# Reading a nanobody interface on a YCII-related domain

The target is a YCII-related domain-containing protein, and the sequence shown may be only one domain of it. The binder is a nanobody, a single antibody domain that reaches its target mainly through three loops, CDR1, CDR2 and CDR3.

Target sequence: MFVLELSYTAPLEAVDALLPDHVAWLDGLYEQGVFLASGRKEPREGGVILAVAGDRARIEEITAGDPFVRAGVCAYRVTEFVATKTAPGLERYRETLG

Starting nanobody: QVQLVESGGGLVQAGGSLRLSCAASGYTIDNYAVGWFRQAPGKEREGVAAMSGKTSYTLYADSVKGRFTISRDKGKNTVYLQMDSLKPEDTATYYCAAVNLEDYYGGELHWGQGTQVTVSS

Computed backbone of the complex, before any changes:
Amino acid sequence: MFVLELSYTAPLEAVDALLPDHVAWLDGLYEQGVFLASGRKEPREGGVILAVAGDRARIEEITAGDPFVRAGVCAYRVTEFVATKTAPGLERYRETLG
Amino acid sequence: QVQLVESGGGLVQAGGSLRLSCAASGYTIDNYAVGWFRQAPGKEREGVAAMSGKTSYTLYADSVKGRFTISRDKGKNTVYLQMDSLKPEDTATYYCAAVNLEDYYGGELHWGQGTQVTVSS
């Protein structure tokens, strides 16, 4: 499982104008079952995405396709973790150390 | 409910112009970012132009820079795409889409139904 942390590297005005493109990209990955949850940081310095499918190489390819990255308005930090514990109702996302 | 209706598509000769309109209801355009997207048959949908409702900051795809202009009329709650110097490669279904700039949880993109633009050589 991956935490995709994005940080804005441009003024919010440029980020706001790209939001339709960014959200369209998000919707595609949600439809594929790759993304589970996402939101903007507080304070508004970027966003966080929880990815539940793919390997590191695929996830890095996916982030490179983000319109924010292609326009140069954000940078990603990708953290992989093994989700050995989940809340009730989310057991399908639970992973095992192996 | 946010609703978007596109109009202004049609058939035009290469080098011609069209103006697309995206009329909005259920929200004011000041609180939204609005984008124009296009999809040609057999191709992926691509972003063409976008603007922030708050600041009127605008962005364009490289393929349309200098030819297309996005604008808005707050009084009519409408966003426009002026398309000049049209090429056959611009042939596509054009969609407008909007996302709330202040929504912490409902960041879904609201789509119009699309309008066809066909550019003949």

Residues are numbered sequentially along each chain as shown, not by an antibody numbering scheme. Everything here, structures and outcomes alike, is a prediction model's view of the interface; nothing was measured in a lab.

## The site

The nanobody sits on a helical part of the target, running from Glu13 through Ala17 and Pro20 to Ala24, with Arg40 on a neighbouring strand. The surface is mixed: small and greasy residues (Ala17, Leu18, Leu19, Pro20, Val23) lie among acids (Glu13, Asp16, Asp21).

In the starting design, CDR2 covers the Glu13 to Leu18 end through Ser52, Thr55, Tyr57 and Leu59. CDR3 covers the rest: Val99 and Leu109 lie against the greasy residues, Leu101 against Asp16, and Tyr104 against Arg40. Ala33 of CDR1 and Phe37 of the framework meet Pro20. This design is the first reference, and each variant is built on the reference of the moment.

## Where CDR1 and CDR2 meet the helix

Take Ala33 to Pro and Gly35 to Met in CDR1, with Ala50 to Ile and Ser52 to Gly in CDR2. Is this variant a worse binder than the reference? Yes, much worse by prediction, so the reference stands. Ala33 rests on the target's Pro20 and Ser52 on its Asp16 and Ala17, while Gly35 and Ala50 only graze the surface. With the swaps, the model finds no placement it trusts. One likely reason is bulk, since Met35 and Ile50 put large side chains where very small ones fitted close to the target.

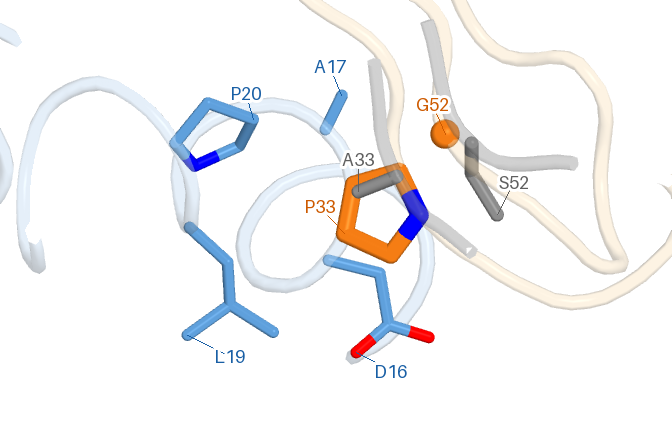
Close-up of Ala33 to Pro and Ser52 to Gly, the variant laid onto the earlier design's pose, with the old side chains gray, the new ones orange and the target's Asp16, Ala17, Leu19 and Pro20 blue. These views use one predicted model apiece and draw its polar contacts as dashes; the text counts only contacts that most of the models share.

## CDR3 between Pro20 and Arg40

Now Thr55 in CDR2 becomes His, and in CDR3 Val99 becomes Arg, Tyr104 becomes Glu and Leu109 becomes Val. Would you keep this variant or drop it? Drop it; predicted binding suffers badly. Val99 lies on the target's Leu19 and Pro20, Leu109 on Pro20, Val23 and Ala24, Thr55 on Glu13, and Tyr104 on Arg40. None of these contacts can be read with confidence in the variant. Arg99 may be costly because it brings a charge to a greasy patch, but the four swaps cannot be separated.

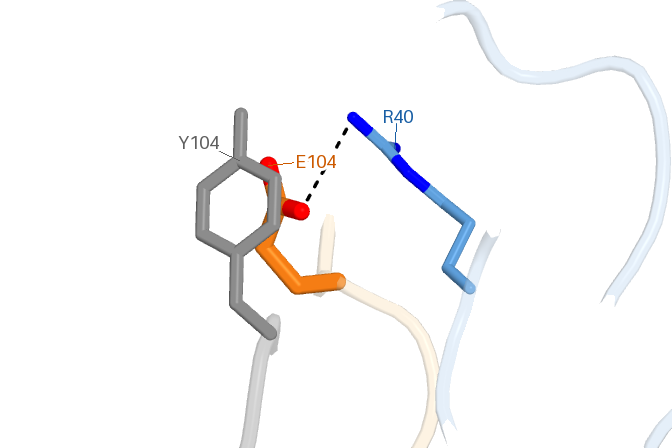
Close-up of Tyr104 to Glu, with the target's Arg40.

Will Tyr57 to Met in CDR2, together with Ala97 to Phe, Leu101 to His and Gly107 to Thr in CDR3, let the binder engage the target more strongly? No, far less strongly, the model expects. In the reference, Tyr57 spans the target's Glu13, Ala14 and Ala17, and Leu101 covers Asp16; Ala97 and Gly107 come only lightly near Pro20 and Val23. Again no reliable placement emerges. Phe97 is much larger than the alanine beside Pro20, so crowding is a plausible contributor.

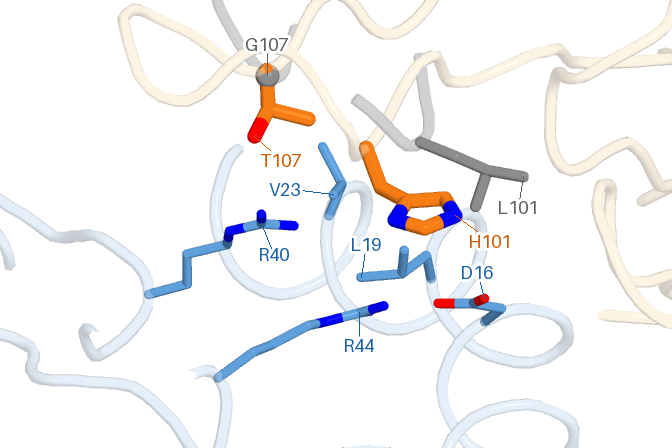
Close-up of Leu101 to His and Gly107 to Thr, the variant laid onto the earlier design's pose, with the target's Asp16, Leu19, Val23, Arg40 and Arg44.

Two swaps come next: Gly53 to Leu in CDR2 and Glu108 to Arg near the end of CDR3. Is the result a worse binder than the reference? No, it is predicted to bind far better, and it becomes the new reference. Neither Gly53 nor Leu53 holds a steady contact with the target. Glu108 grazes Val23, and Arg108 grazes both Val23 and Asp27. Replacing a negative charge with a positive one near the acid Asp27 probably helps, though the contacts are slight for so large a gain and Leu53's share is unknown.

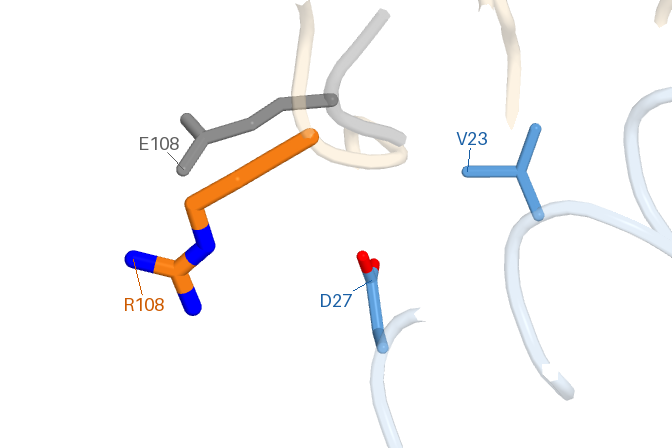
Close-up of Glu108 to Arg, with the target's Val23 and Asp27.

From this reference, Leu59 in CDR2 goes to Gly, while in CDR3 Tyr104 goes to Trp, Arg108 to Tyr and Leu109 to Phe. Keep it or drop it? Drop it; the model expects much weaker binding. Leu59 had covered the target's Ala17 and Leu18, and Gly59 touches nothing. Tyr108 also loses the light contacts of Arg108. Trp104 gives up Arg40 and the hydrogen bond Tyr104 made with Tyr8, turning to His22 and Val23 while staying on Leu19. Phe109 keeps its greasy neighbours. The bare glycine probably hurts, since it has no side chain to cover the helix.

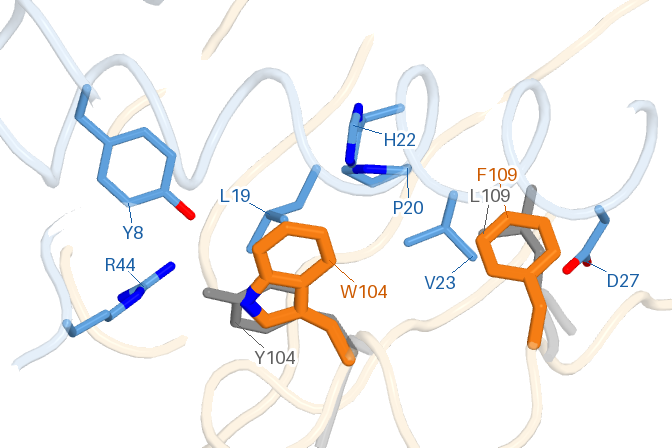
Close-up of Tyr104 to Trp and Leu109 to Phe, with the target's Tyr8, Leu19, Pro20, His22, Val23, Asp27 and Arg44.

## The paired tyrosines of CDR3

Will Tyr57 to Asp in CDR2, with Tyr105 to His in CDR3, let the binder engage the target more strongly? No, less strongly by prediction. Tyr57's broad contact with Glu13, Ala14 and Ala17 shrinks to a light touch on Glu13 and Ala17. Tyr105 had a hydrogen bond with the target's His22 and lay against Leu26, Gly39 and Arg40; His105 has no steady contact. Asp57 also faces an acid, Glu13, so repulsion between like charges may add to the loss.

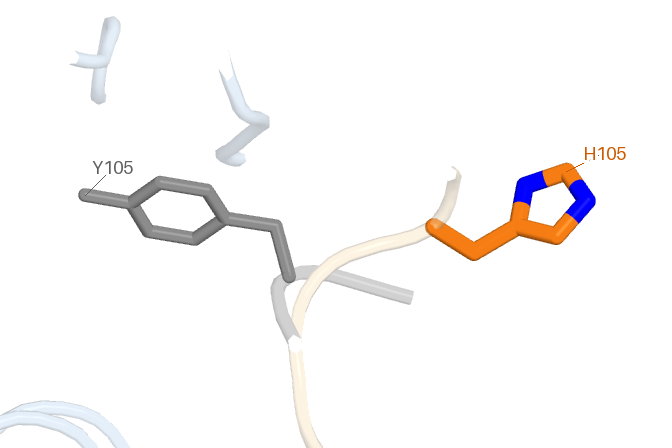
Close-up of Tyr105 to His, the old binder laid onto the new pose, with no target residue close enough to be drawn.

Next, Met51 becomes Ile and Thr55 becomes Tyr in CDR2, while Tyr104 becomes Asp and Tyr105 becomes Phe in CDR3. Is this a worse binder than the reference? Yes, it is predicted to bind worse. That is surprising on paper. Asp104 stays on Leu19 and Arg40 and forms salt bridges with Arg40 and Arg44, Tyr55 settles on Glu13, and Phe105 finds a new set of neighbours around Gly39 and Gly47. Only Met51's faint touch on Ala17 and the tyrosines' hydrogen bonds with Tyr8 and His22 disappear. The contacts do not explain the drop, and they warn that a new salt bridge is no guarantee.

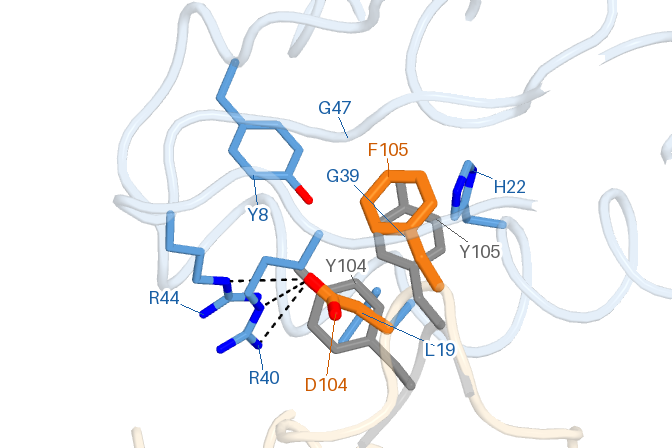
Close-up of Tyr105 to Phe and Tyr104 to Asp, with the target's Tyr8, Leu19, His22, Gly39, Arg40, Arg44 and Gly47.

## Ser52 and its partners in CDR3

Consider Ser52 to Ile in CDR2, with Leu101 to Asn, Tyr104 to Asn and Arg108 to Leu in CDR3. Would you keep the variant or drop it? Drop it; predicted binding falls sharply. Ile52 actually gains ground, adding Glu13 to Asp16 and Ala17, and Asn101 stays on Asp16. The losses are at Asn104, which no longer reaches Leu19, Arg40 or Tyr8, and at Leu108, which leaves Val23 and Asp27. Asparagine is smaller than tyrosine and has no ring, which may be why that end of the loop lets go.

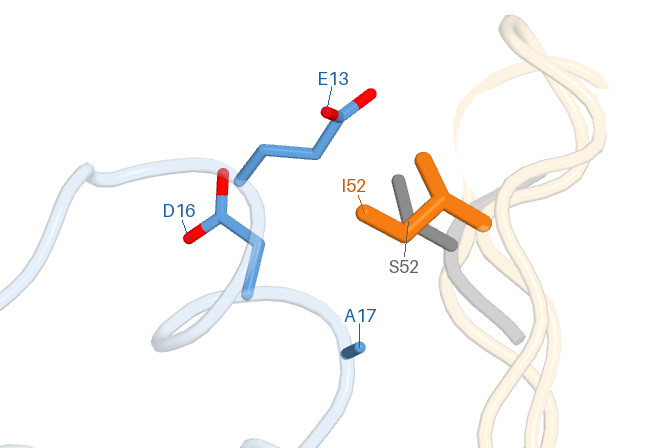
Close-up of Ser52 to Ile, with the target's Glu13, Asp16 and Ala17.

Will Ser52 to Asp, Val99 to Ile, Glu102 to Arg and Arg108 to Pro let the binder engage the target more strongly? No, less strongly, the model predicts. Ile99 keeps Leu19 and Pro20 and adds Val23, but Arg102 and Pro108 lose the light contacts their predecessors made. Asp52 still lies on Ala17, yet it now sits close to the target's Asp16. Two negative charges side by side repel, a likely part of the cost.

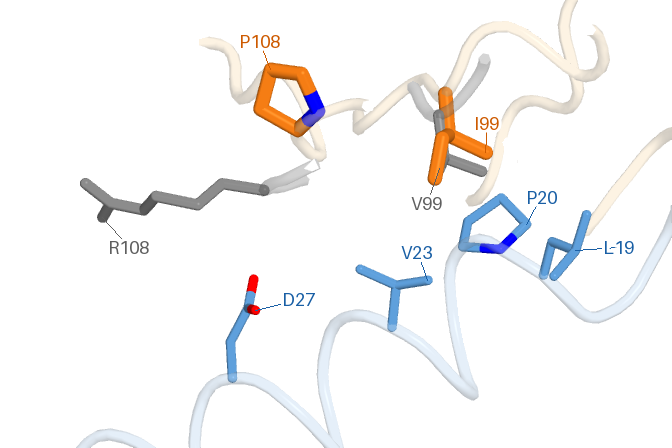
Close-up of Val99 to Ile and Arg108 to Pro, with the target's Leu19, Pro20, Val23 and Asp27.

Ser52 to Thr is a gentle swap; Leu109 to Tyr, at the end of CDR3, is a larger one. Is the pair a worse binder than the reference? Yes, much worse by prediction. Thr52 keeps the serine's contacts with Asp16 and Ala17. Tyr109 stays on Val23 and Ala24 and moves onto Asp27, but leaves Pro20 and loses the hydrogen bond that Leu109's backbone made to Asp27. A bulky ring with a polar end may suit this greasy spot less well than leucine.

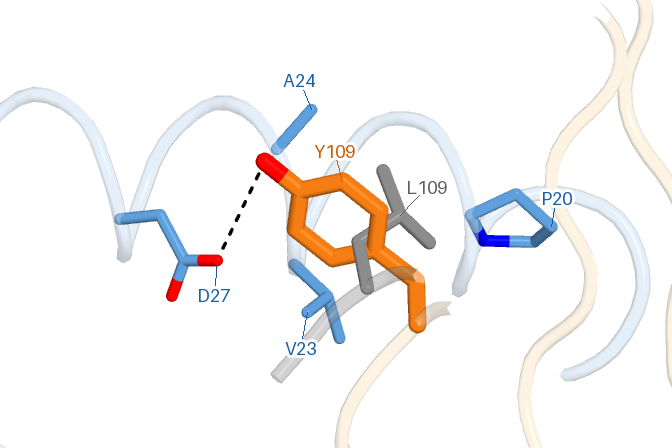
Close-up of Leu109 to Tyr, with the target's Pro20, Val23, Ala24 and Asp27.

## The middle of CDR2

Here Tyr57 becomes Val and Leu59 becomes Tyr in CDR2, while Tyr105 becomes Val and Leu109 becomes Ile in CDR3. Keep it or drop it? Keep it; binding is predicted to improve, and this is the new reference. Val57 holds Glu13 and Ala17 but not Ala14. Tyr59 trades Ala17 for Ala71 while staying on Leu18, and Ile109 keeps Pro20, Val23 and Ala24. Val105 touches nothing steadily, and Tyr104 keeps only Arg40. With so much contact lost, the gain is not obvious; Tyr59's larger side chain reaching Ala71 may contribute.

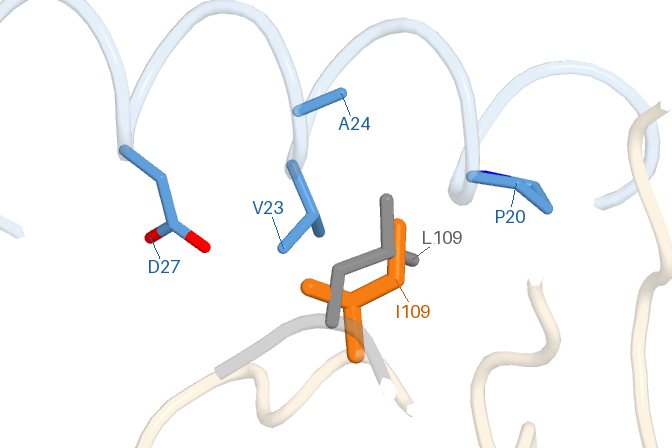
Close-up of Leu109 to Ile, with the target's Pro20, Val23, Ala24 and Asp27.

Will Val57 to Tyr and Tyr59 to Leu, which restore the starting residues there, along with Val34 to Met in CDR1 and Leu101 to Val in CDR3, let the binder engage the target more strongly? No, far less strongly by prediction. Tyr57 regains Ala14, Leu59 returns to Ala17 but leaves Ala71, and Met34 grazes Pro20 as Val34 did. Val101 stays on Asp16, adds Leu19 and gains a backbone hydrogen bond to Arg40. On contacts alone this looks healthy, so they do not account for the large fall.

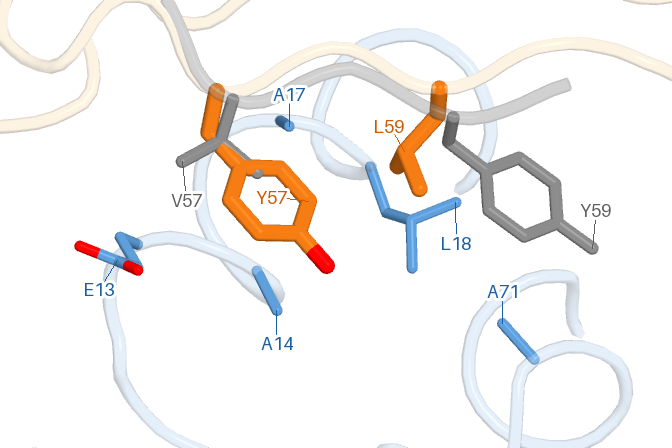
Close-up of Val57 to Tyr and Tyr59 to Leu, with the target's Glu13, Ala14, Ala17, Leu18 and Ala71.

Now methionine goes in at both CDR2 positions, Val57 and Tyr59, with Ser52 to Ile and, in CDR3, Ala97 to Leu. Is this a worse binder than the reference? Yes, it is predicted to bind worse. Ile52 and Leu97 both add contacts, the latter on Pro20. Met57, however, keeps only Glu13, Met59 gives up Ala71 for Ala17, and the unchanged Thr55 and Ile109 lose Glu13 and Pro20 respectively. The added bulk at 52 and 97 may shift the binder enough to loosen its neighbours.

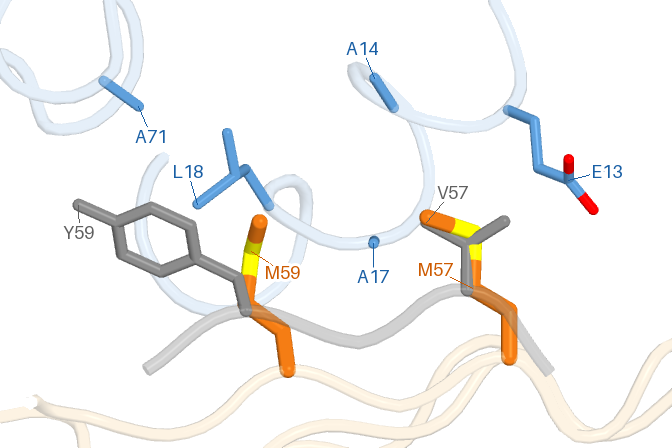
Close-up of Tyr59 to Met and Val57 to Met, with the target's Glu13, Ala14, Ala17, Leu18 and Ala71.

## Leu101, Ile109 and the edges of the site

Ala50 in CDR2 becomes His, and Ile109 in CDR3 becomes Met. Would you keep the variant or drop it? Either way; predicted binding hardly shifts, and the reference stays. His50 moves onto Pro20 and Asp21 and adds a hydrogen bond with Asp21. Met109 covers the same Pro20, Val23 and Ala24 as Ile109. Elsewhere Tyr104 loses Arg40 and the framework's Trp111 loses Ala24, so gains and losses may roughly cancel.

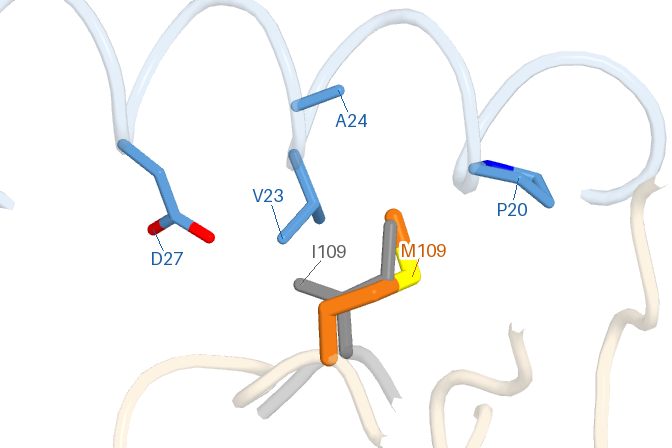
Close-up of Ile109 to Met, with the target's Pro20, Val23, Ala24 and Asp27.

Will Leu101 to Trp and Tyr104 to Arg, both in CDR3, let the binder engage the target more strongly? No, less strongly, the model expects. Trp101 leaves Asp16 and spreads over Leu19, Val23, Arg40 and Arg44. Arg104 has no steady contact where Tyr104 had lain on Arg40. Arginine facing arginine is a meeting of like charges, which probably explains why that contact is gone.

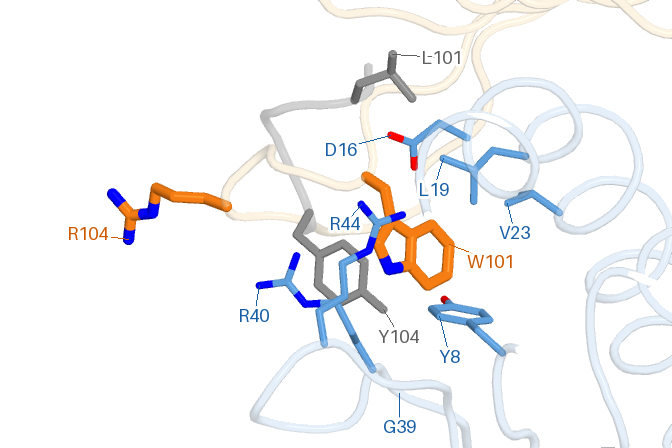
Close-up of Leu101 to Trp and Tyr104 to Arg, with the target's Tyr8, Asp16, Leu19, Val23, Gly39, Arg40 and Arg44.

Finally, Tyr59 becomes Glu in CDR2 and Leu101 becomes Phe in CDR3. Is this a worse binder than the reference? Yes, much worse by prediction. Phe101 keeps Asp16 and adds Leu19, so its contacts look sound. Glu59 stays on Leu18 but loses Ala71. A charged side chain is a poor match for those two greasy residues, which makes Glu59 the likelier weak point, though the pair was never split.

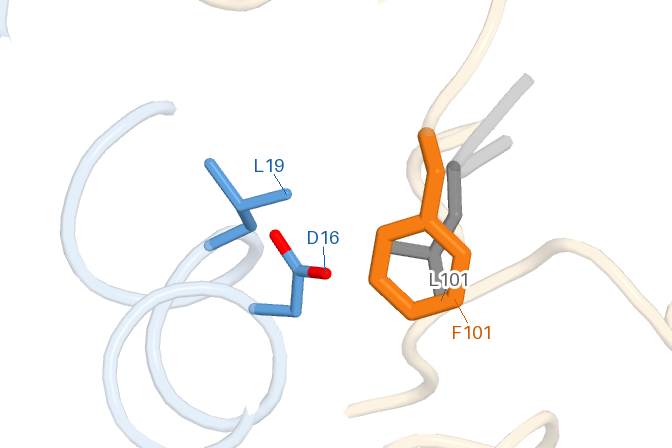
Close-up of Leu101 to Phe, with the target's Asp16 and Leu19.

The best design is therefore the reference that carries Leu53, Val57, Tyr59, Val105, Arg108 and Ile109, predicted to bind far better than the start.

Final nanobody: QVQLVESGGGLVQAGGSLRLSCAASGYTIDNYAVGWFRQAPGKEREGVAAMSLKTSVTYYADSVKGRFTISRDKGKNTVYLQMDSLKPEDTATYYCAAVNLEDYVGGRIHWGQGTQVTVSS

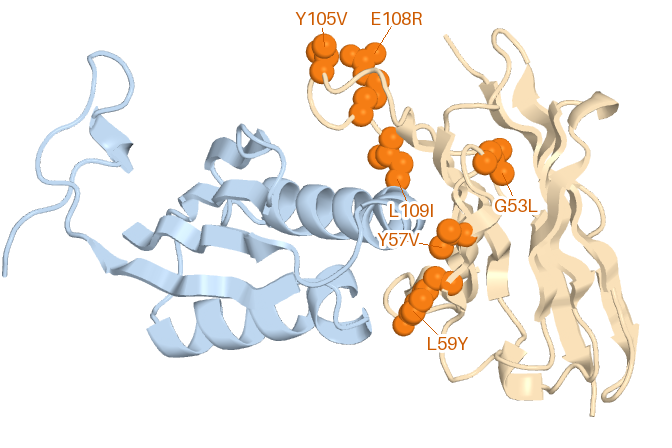
The whole final complex, target pale blue and binder pale orange, with the side chains that differ from the start as orange spheres.

## What this target wants from a binder

Swaps always came in groups, so these lessons are what the predictions favor, not proven effects of single residues.

Against Pro20, Val23 and Ala24, the predictions favor a mid-sized greasy side chain at 109: Ile is in the best design and Met does about as well, while variants with Val, Phe or Tyr fall. Val99 supports the same patch, and variants with Arg or Ile there lose.

In CDR2, they favor Tyr59 over Leu18 and Ala71, with Val57 beside Glu13 and Ala17. Gly, Met and Glu at 59 all appear in losing variants, as does the return to Leu. Small Ser52 suits the ground near Asp16 and Ala17; Gly, Thr, Ile and Asp there all sit in variants that fall.

In CDR3, Leu101 by Asp16 and Tyr104 by Arg40 outlast every replacement tried, even some with richer contacts. Position 105 is freer than it looks, since Val does well there without touching the target. Arg108, near Asp27, is worth keeping.

Avoid acids facing Glu13 or Asp16, a positive charge facing Arg40, charges on the greasy patches, and extra bulk at Ala97. Above all, do not judge a swap by its contacts alone: several variants gained contacts and were still predicted to bind worse.